Q: The target is a DUF2190 family protein from Pseudomonas: MNGVLVSRADFLVAPAIVPSDNGTISRADVAGNRATYVLPLYEGIEVGDEYALYVDTDGPWDWFSSGNITSTTEVVTRAVFDALFAGATVATAYYRIKKQGGEVRSDQAVYQVVD

The starting nanobody, numbered sequentially along its chain, is: QVQLVESGGGLVQPGGSLRLSCAASGFESDNLELLAMGWFRQAPGQGLEAVAAIRFDRDIIYYADSVKGRFTISRDNSKNTLYLQMNSLRAEDTAVYYCAAQVRIRGSPDYDIIYWGQGTLVTVSS

A: All structures and binding effects here are computed, not measured.

Q: Would R104S with D110E hurt the binder's grip on the target?

A: Yes, it would weaken predicted binding. In the binder's CDR3 loop, R104 rests against target F64, and serine gives that up. E110 reaches F64 instead and keeps the backbone hydrogen bonds to target S65 and S66, but apparently does not compensate. The starting design remains the incumbent.

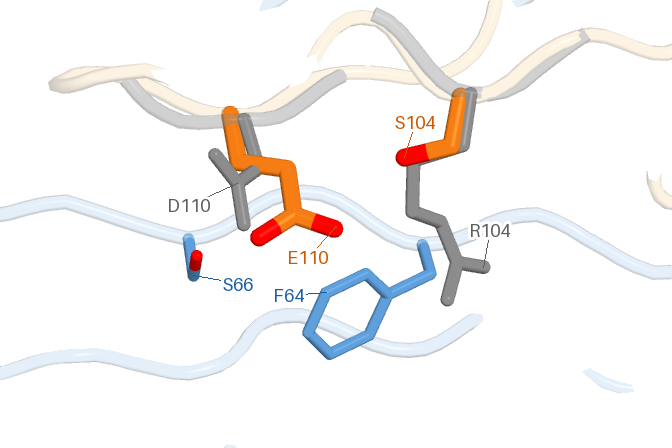
R104S and D110E near target F64 and S66, with old side chains gray, new ones orange and target residues blue. Dashes in these pictures mark polar contacts in a single prediction; the text goes by what most predictions agree on, which may be fewer bonds.

Q: Does G38E with A100D weaken binding?

A: Yes, sharply in the prediction, which finds no reliable bound arrangement. Binder G38 and A100 are tiny residues at the edge of target W61. Two carboxylates beside that aromatic ring would probably be both crowded and costly to bury.

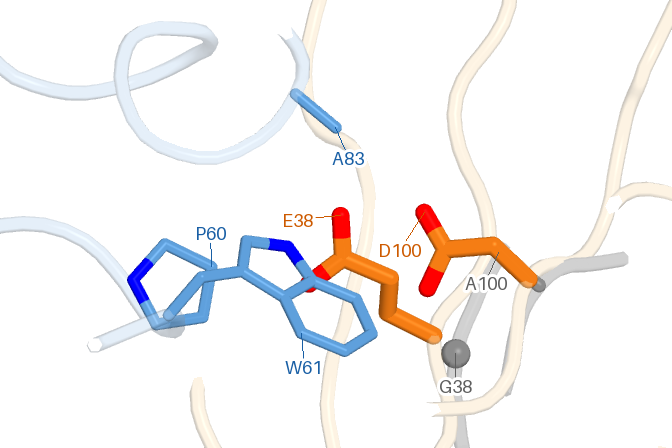
G38E and A100D overlaid on the incumbent's pose, with target P60, W61 and A83.

Q: Might D112V with I114W make this a weaker binder?

A: Yes, a far weaker one is predicted. Binder D112 hydrogen-bonds to the backbone of target F64, while I114 lies against target W61 and F81. The candidate cannot be placed with confidence, so lost polarity and added bulk are both suspects.

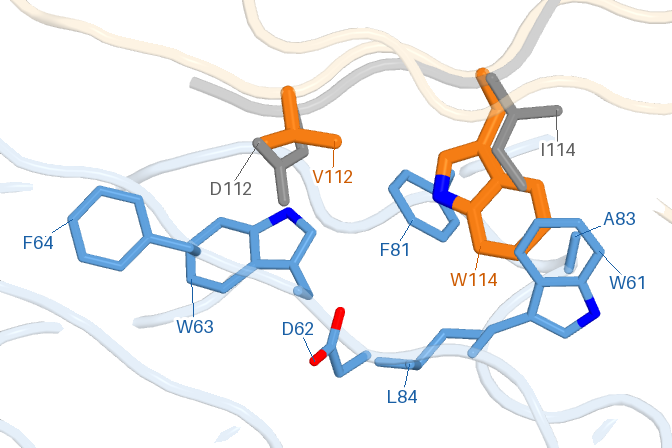
D112V and I114W overlaid on the incumbent's pose, with target W61, F64 and F81.

Q: Relative to the incumbent, would G38Y with R55K raise or lower binding?

A: Lower it greatly, the model suggests, leaving no dependable complex. Tyrosine may not fit where glycine skims target W61. Lysine keeps the charge of binder R55 but may not reproduce its salt bridge to target D62.

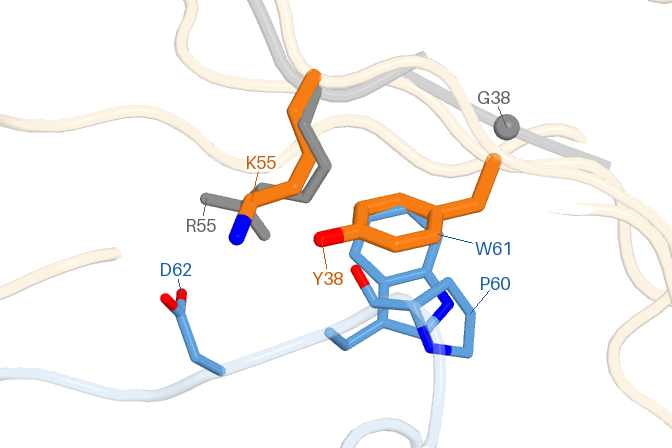
G38Y and R55K overlaid on the incumbent's pose, with target P60, W61 and D62.

Q: Is it true that A100E with D112Y binds more poorly than the incumbent?

A: Yes, much more poorly by prediction, and no convincing pose emerges. This candidate again puts an acid near target W61, and it replaces the aspartate that bonds to target F64 with a bulky ring. Either could be responsible.

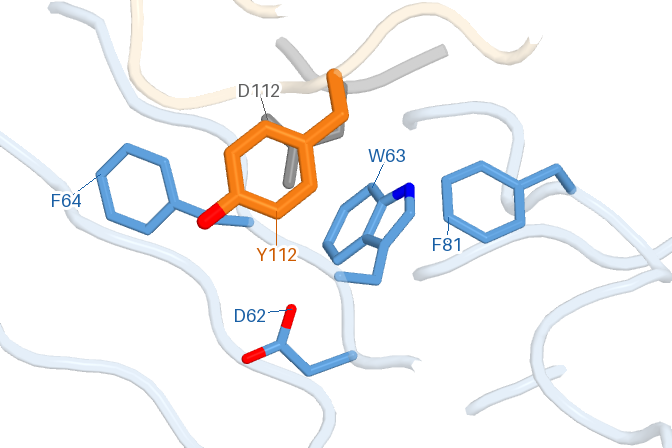
D112Y overlaid on the incumbent's pose, with target D62, W63, F64 and F81.

Q: A36P with R55F: good idea or bad idea for binding?

A: Bad idea; predicted binding drops steeply and the placement becomes uncertain. Phenylalanine cannot make the salt bridge from binder R55 to target D62. Proline may also distort the CDR1 backbone where A36 meets target W61.

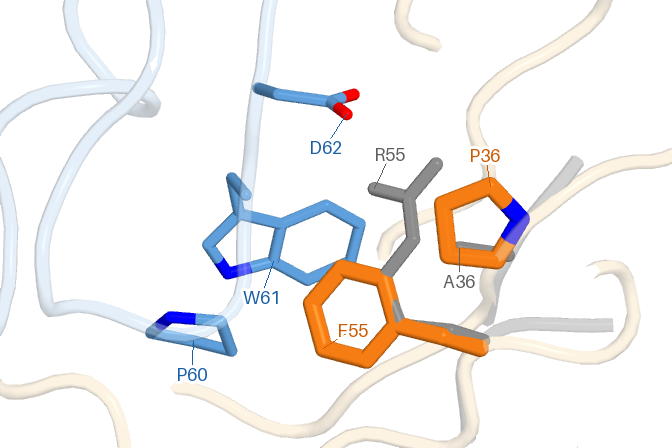
A36P and R55F overlaid on the incumbent's pose, with target P60, W61 and D62.

Q: Would R58S with P109L loosen the binder's hold?

A: Yes, binding is expected to weaken. Leucine settles against target S66, which the proline only grazes, but serine forfeits the salt bridge from binder R58 to target D62. That charge pair plausibly matters more than the added packing.

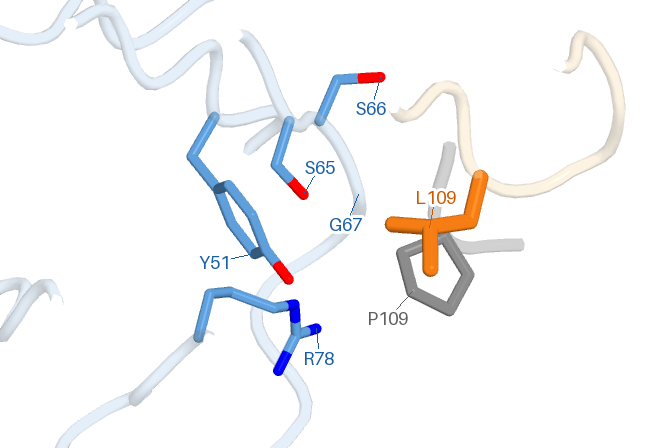
P109L with target Y51, S66, G67 and R78.

Q: Does M37V with Q102P weaken binding?

A: Yes, the computed loss is large, with no trustworthy pose. Binder M37 has little contact with target W61, whereas Q102 lies against target W61 and F81 and hydrogen-bonds to target D62. Proline's rigid ring could disturb both that packing and the shape of CDR3, though valine may contribute too.

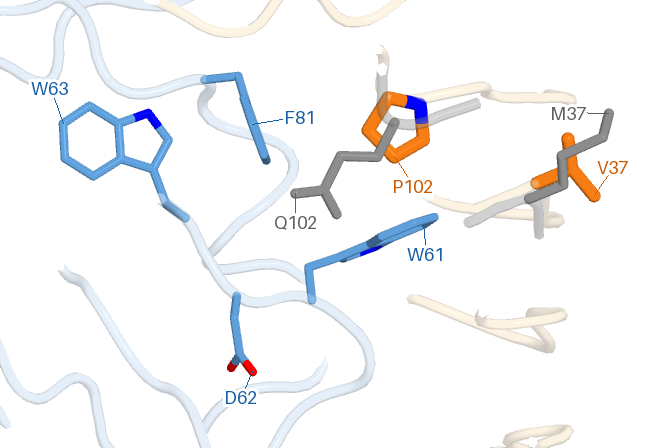
M37V and Q102P with target W61, D62 and F81.

Q: Could you tell me whether P109F with I114W makes a weaker binder?

A: Not weaker, just about equivalent in the prediction. Binder F109 leans on target R78, and W114 extends the contact with target W61 and F81 to W63, A83 and L84. Tryptophan can therefore fit here, yet the extra contact brings no net gain, and the incumbent stays.

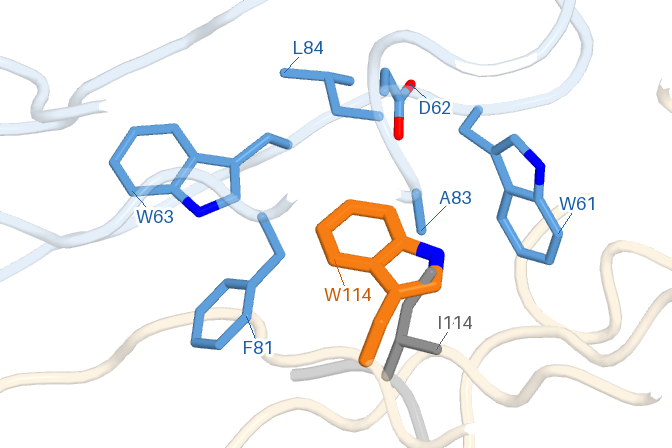
I114W with target W61, W63, F81, A83 and L84.

Q: Would R58N with D112V be expected to raise or lower binding?

A: Lower it, most likely by a lot. Binder N58 loses the salt bridge to target D62. V112 keeps the backbone pairing with target F64 and reaches target F81, but has no side-chain oxygen for the additional hydrogen bond to F64. Greasy contact seems a poor trade for those polar links.

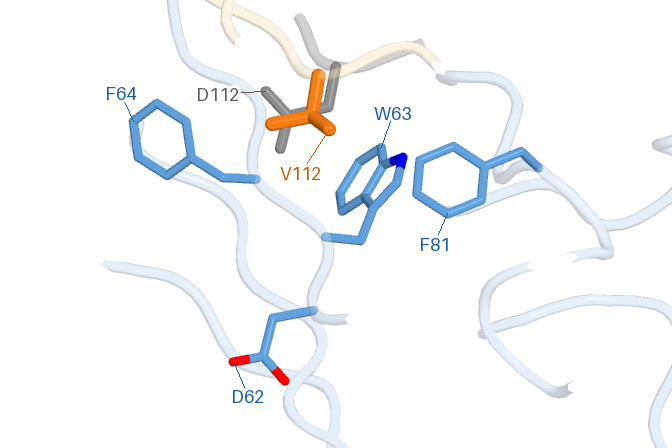
D112V with target D62, W63, F64 and F81.

Q: My colleague thinks P109G with D110S binds more poorly than the incumbent. Is that so?

A: No, it is predicted to bind far more strongly, and becomes the incumbent. Binder G109 only brushes target S66 and G67. S110 keeps the backbone pairing with target S66, while its other hydrogen bond moves from target S65 to S66. Such small changes hardly explain the gain. Glycine's flexibility or the removal of a charge may let CDR3 sit better along the target strand.

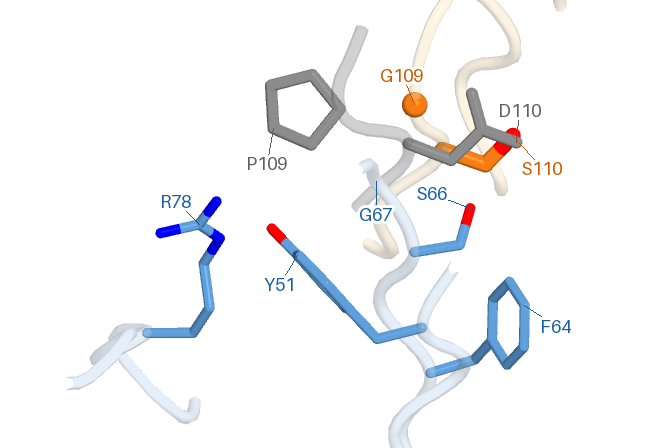
P109G and D110S with target F64, S66 and G67.

Q: R104S with S110M on this new incumbent: good or bad for binding?

A: Bad; modelled binding falls a long way. Binder M110 touches target S65 but loses the hydrogen bonds to target S66, and S104 again abandons target F64. The salt bridge from binder R58 to target D62 also goes, suggesting a disturbance beyond the loop.

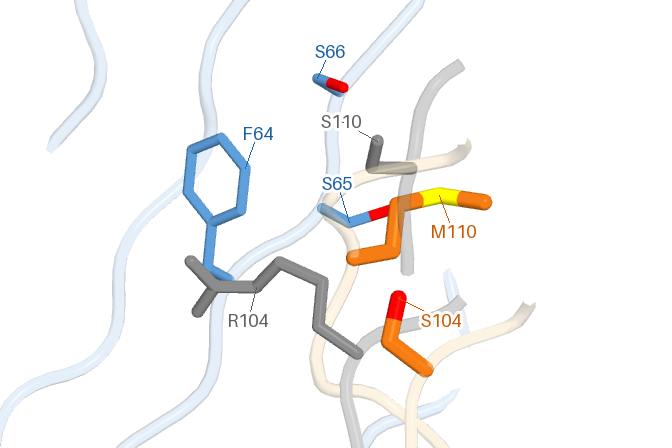
R104S and S110M with target F64, S65 and S66.

Q: Would R55W with I114M hurt the binder's grip?

A: Yes, severely in the model, which cannot settle on a complex. Tryptophan cannot replace binder R55's salt bridge to target D62 and probably loses its hydrogen bond to the backbone of target P60. Methionine's effect beside target F81 cannot be separated out.

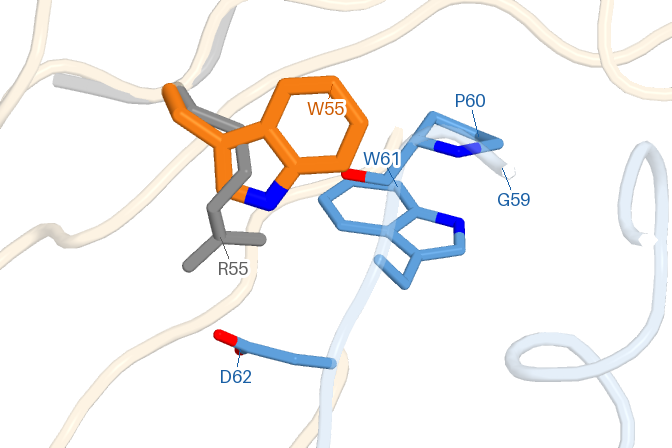
R55W overlaid on the incumbent's pose, with target P60, W61 and D62.

Q: Does Y62F with D112T weaken binding?

A: Yes, it is predicted to. Binder F62 still covers target G59 and P60 and adds G87. T112 keeps the hydrogen bonds to target F64 and removes a negative charge near target D62. Binder Q102 loses a hydrogen bond to D62, but the contacts offer no clear explanation.

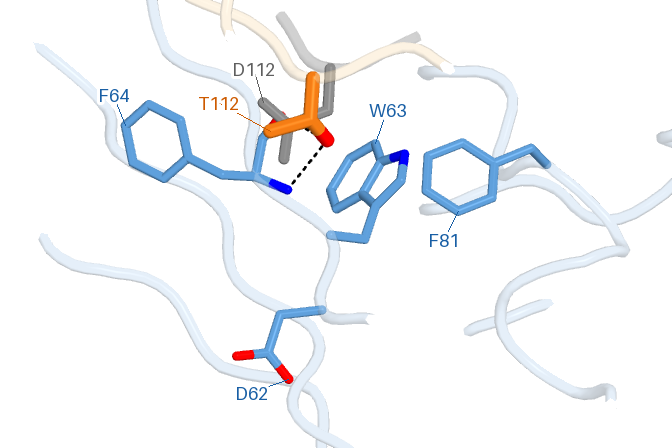
D112T with target D62, W63, F64 and F81.

Q: I wonder whether Q102L with I113D makes this a weaker binder.

A: Not weaker; stronger by prediction, so both mutations join the incumbent. Binder L102 gives up glutamine's hydrogen bonds to target D62 but stays against target W61 and F81, whose rings may prefer a nonpolar neighbor. Position 113 remains marginal to F81, and binder Y111 now meets target S65. Neither mutation can take sole credit.

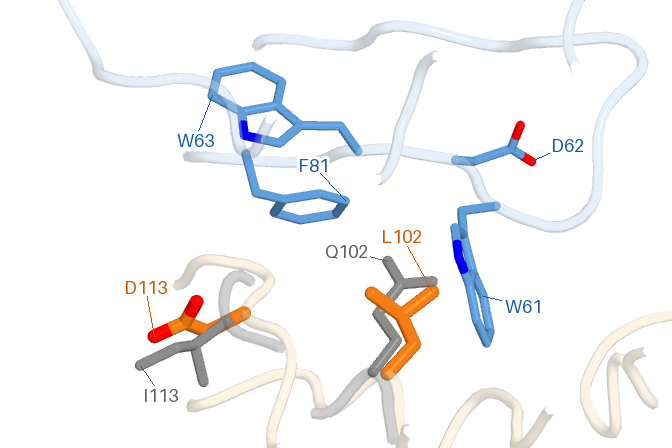
Q102L and I113D with target W61, D62 and F81.

Q: Relative to that incumbent, would I61R with I114L raise or lower binding?

A: Lower it substantially, according to the prediction. Binder position 61 makes no lasting contact either way, and L114 still touches target W61 and F81. However, the binder shifts, and its framework residues F40, L48 and A50 lose contact with target A86, A83 and P60, respectively. Leucine's different branching might alter the seating.

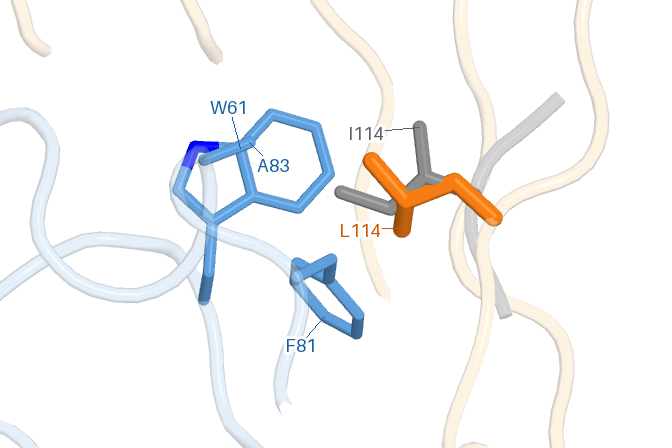
I114L with target W61, F81 and A83.

Q: Is it true that L102I with S108E binds more poorly?

A: Yes, computed binding is weaker. Binder I102 retains target W61 and F81, but binder I114 slips off W61, perhaps because branching near the backbone rearranges the cluster. E108 loses serine's faint contact with target N68.

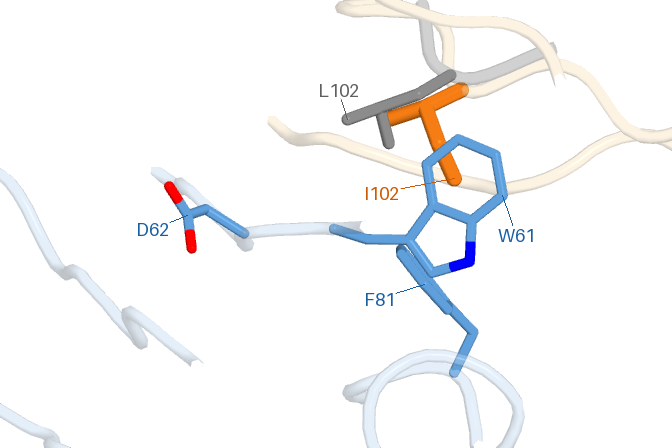
L102I with target W61, D62 and F81.

Q: I61R with S108E: good idea or bad idea?

A: Neither, really. Predicted binding holds about steady, and the incumbent stays. Binder R61 has no stable partner on the target, and E108, like serine, only grazes target N68. This points to I114L and L102I as the likelier causes of the previous two losses.

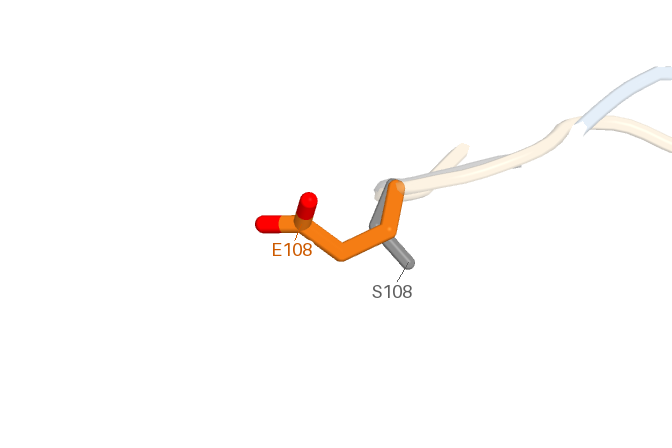
S108E, with no target residue near enough to be drawn.

Q: Which design comes out best overall?

A: The one carrying Q102L, P109G, D110S and I113D, predicted to bind far better than the start and with a confidently modelled interface: QVQLVESGGGLVQPGGSLRLSCAASGFESDNLELLAMGWFRQAPGQGLEAVAAIRFDRDIIYYADSVKGRFTISRDNSKNTLYLQMNSLRAEDTAVYYCAALVRIRGSGSYDDIYWGQGTLVTVSS

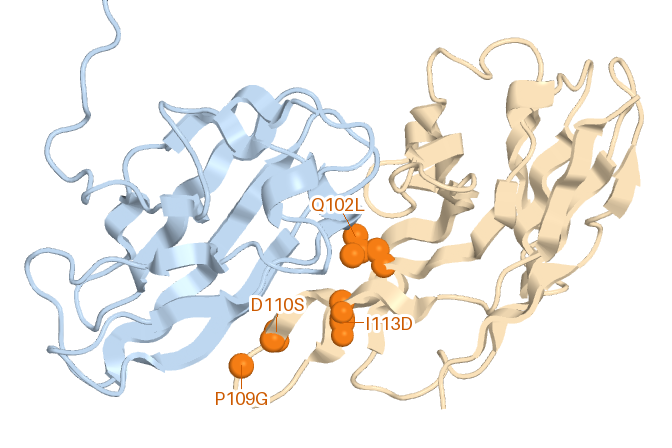
The final complex, with the target pale blue, the binder pale orange and side chains that differ from the start as orange spheres.

Q: What does this target want from a binder?

A: The predictions favor a well-fitted nonpolar surface around target W61, F81 and A83, supplied by binder A36, F40, L102, I114 and W116. Shape seems to matter, since candidates swapping leucine and isoleucine at 102 or 114 fare worse. Nearby binder positions 38 and 100 appear best kept small and uncharged.

They also favor arginines at binder 55 and 58 facing target D62, and a CDR3 backbone paired with target F64 through S66. That loop does best with R104 against F64, glycine and serine together at 109 and 110, and aspartate at 112.

Because the mutations come in pairs, single-position lessons are inferences. Still, the predictions argue against removing those arginines, putting proline at 36 or 102, or trading the hydrogen bonds along the target strand for extra hydrophobic contact.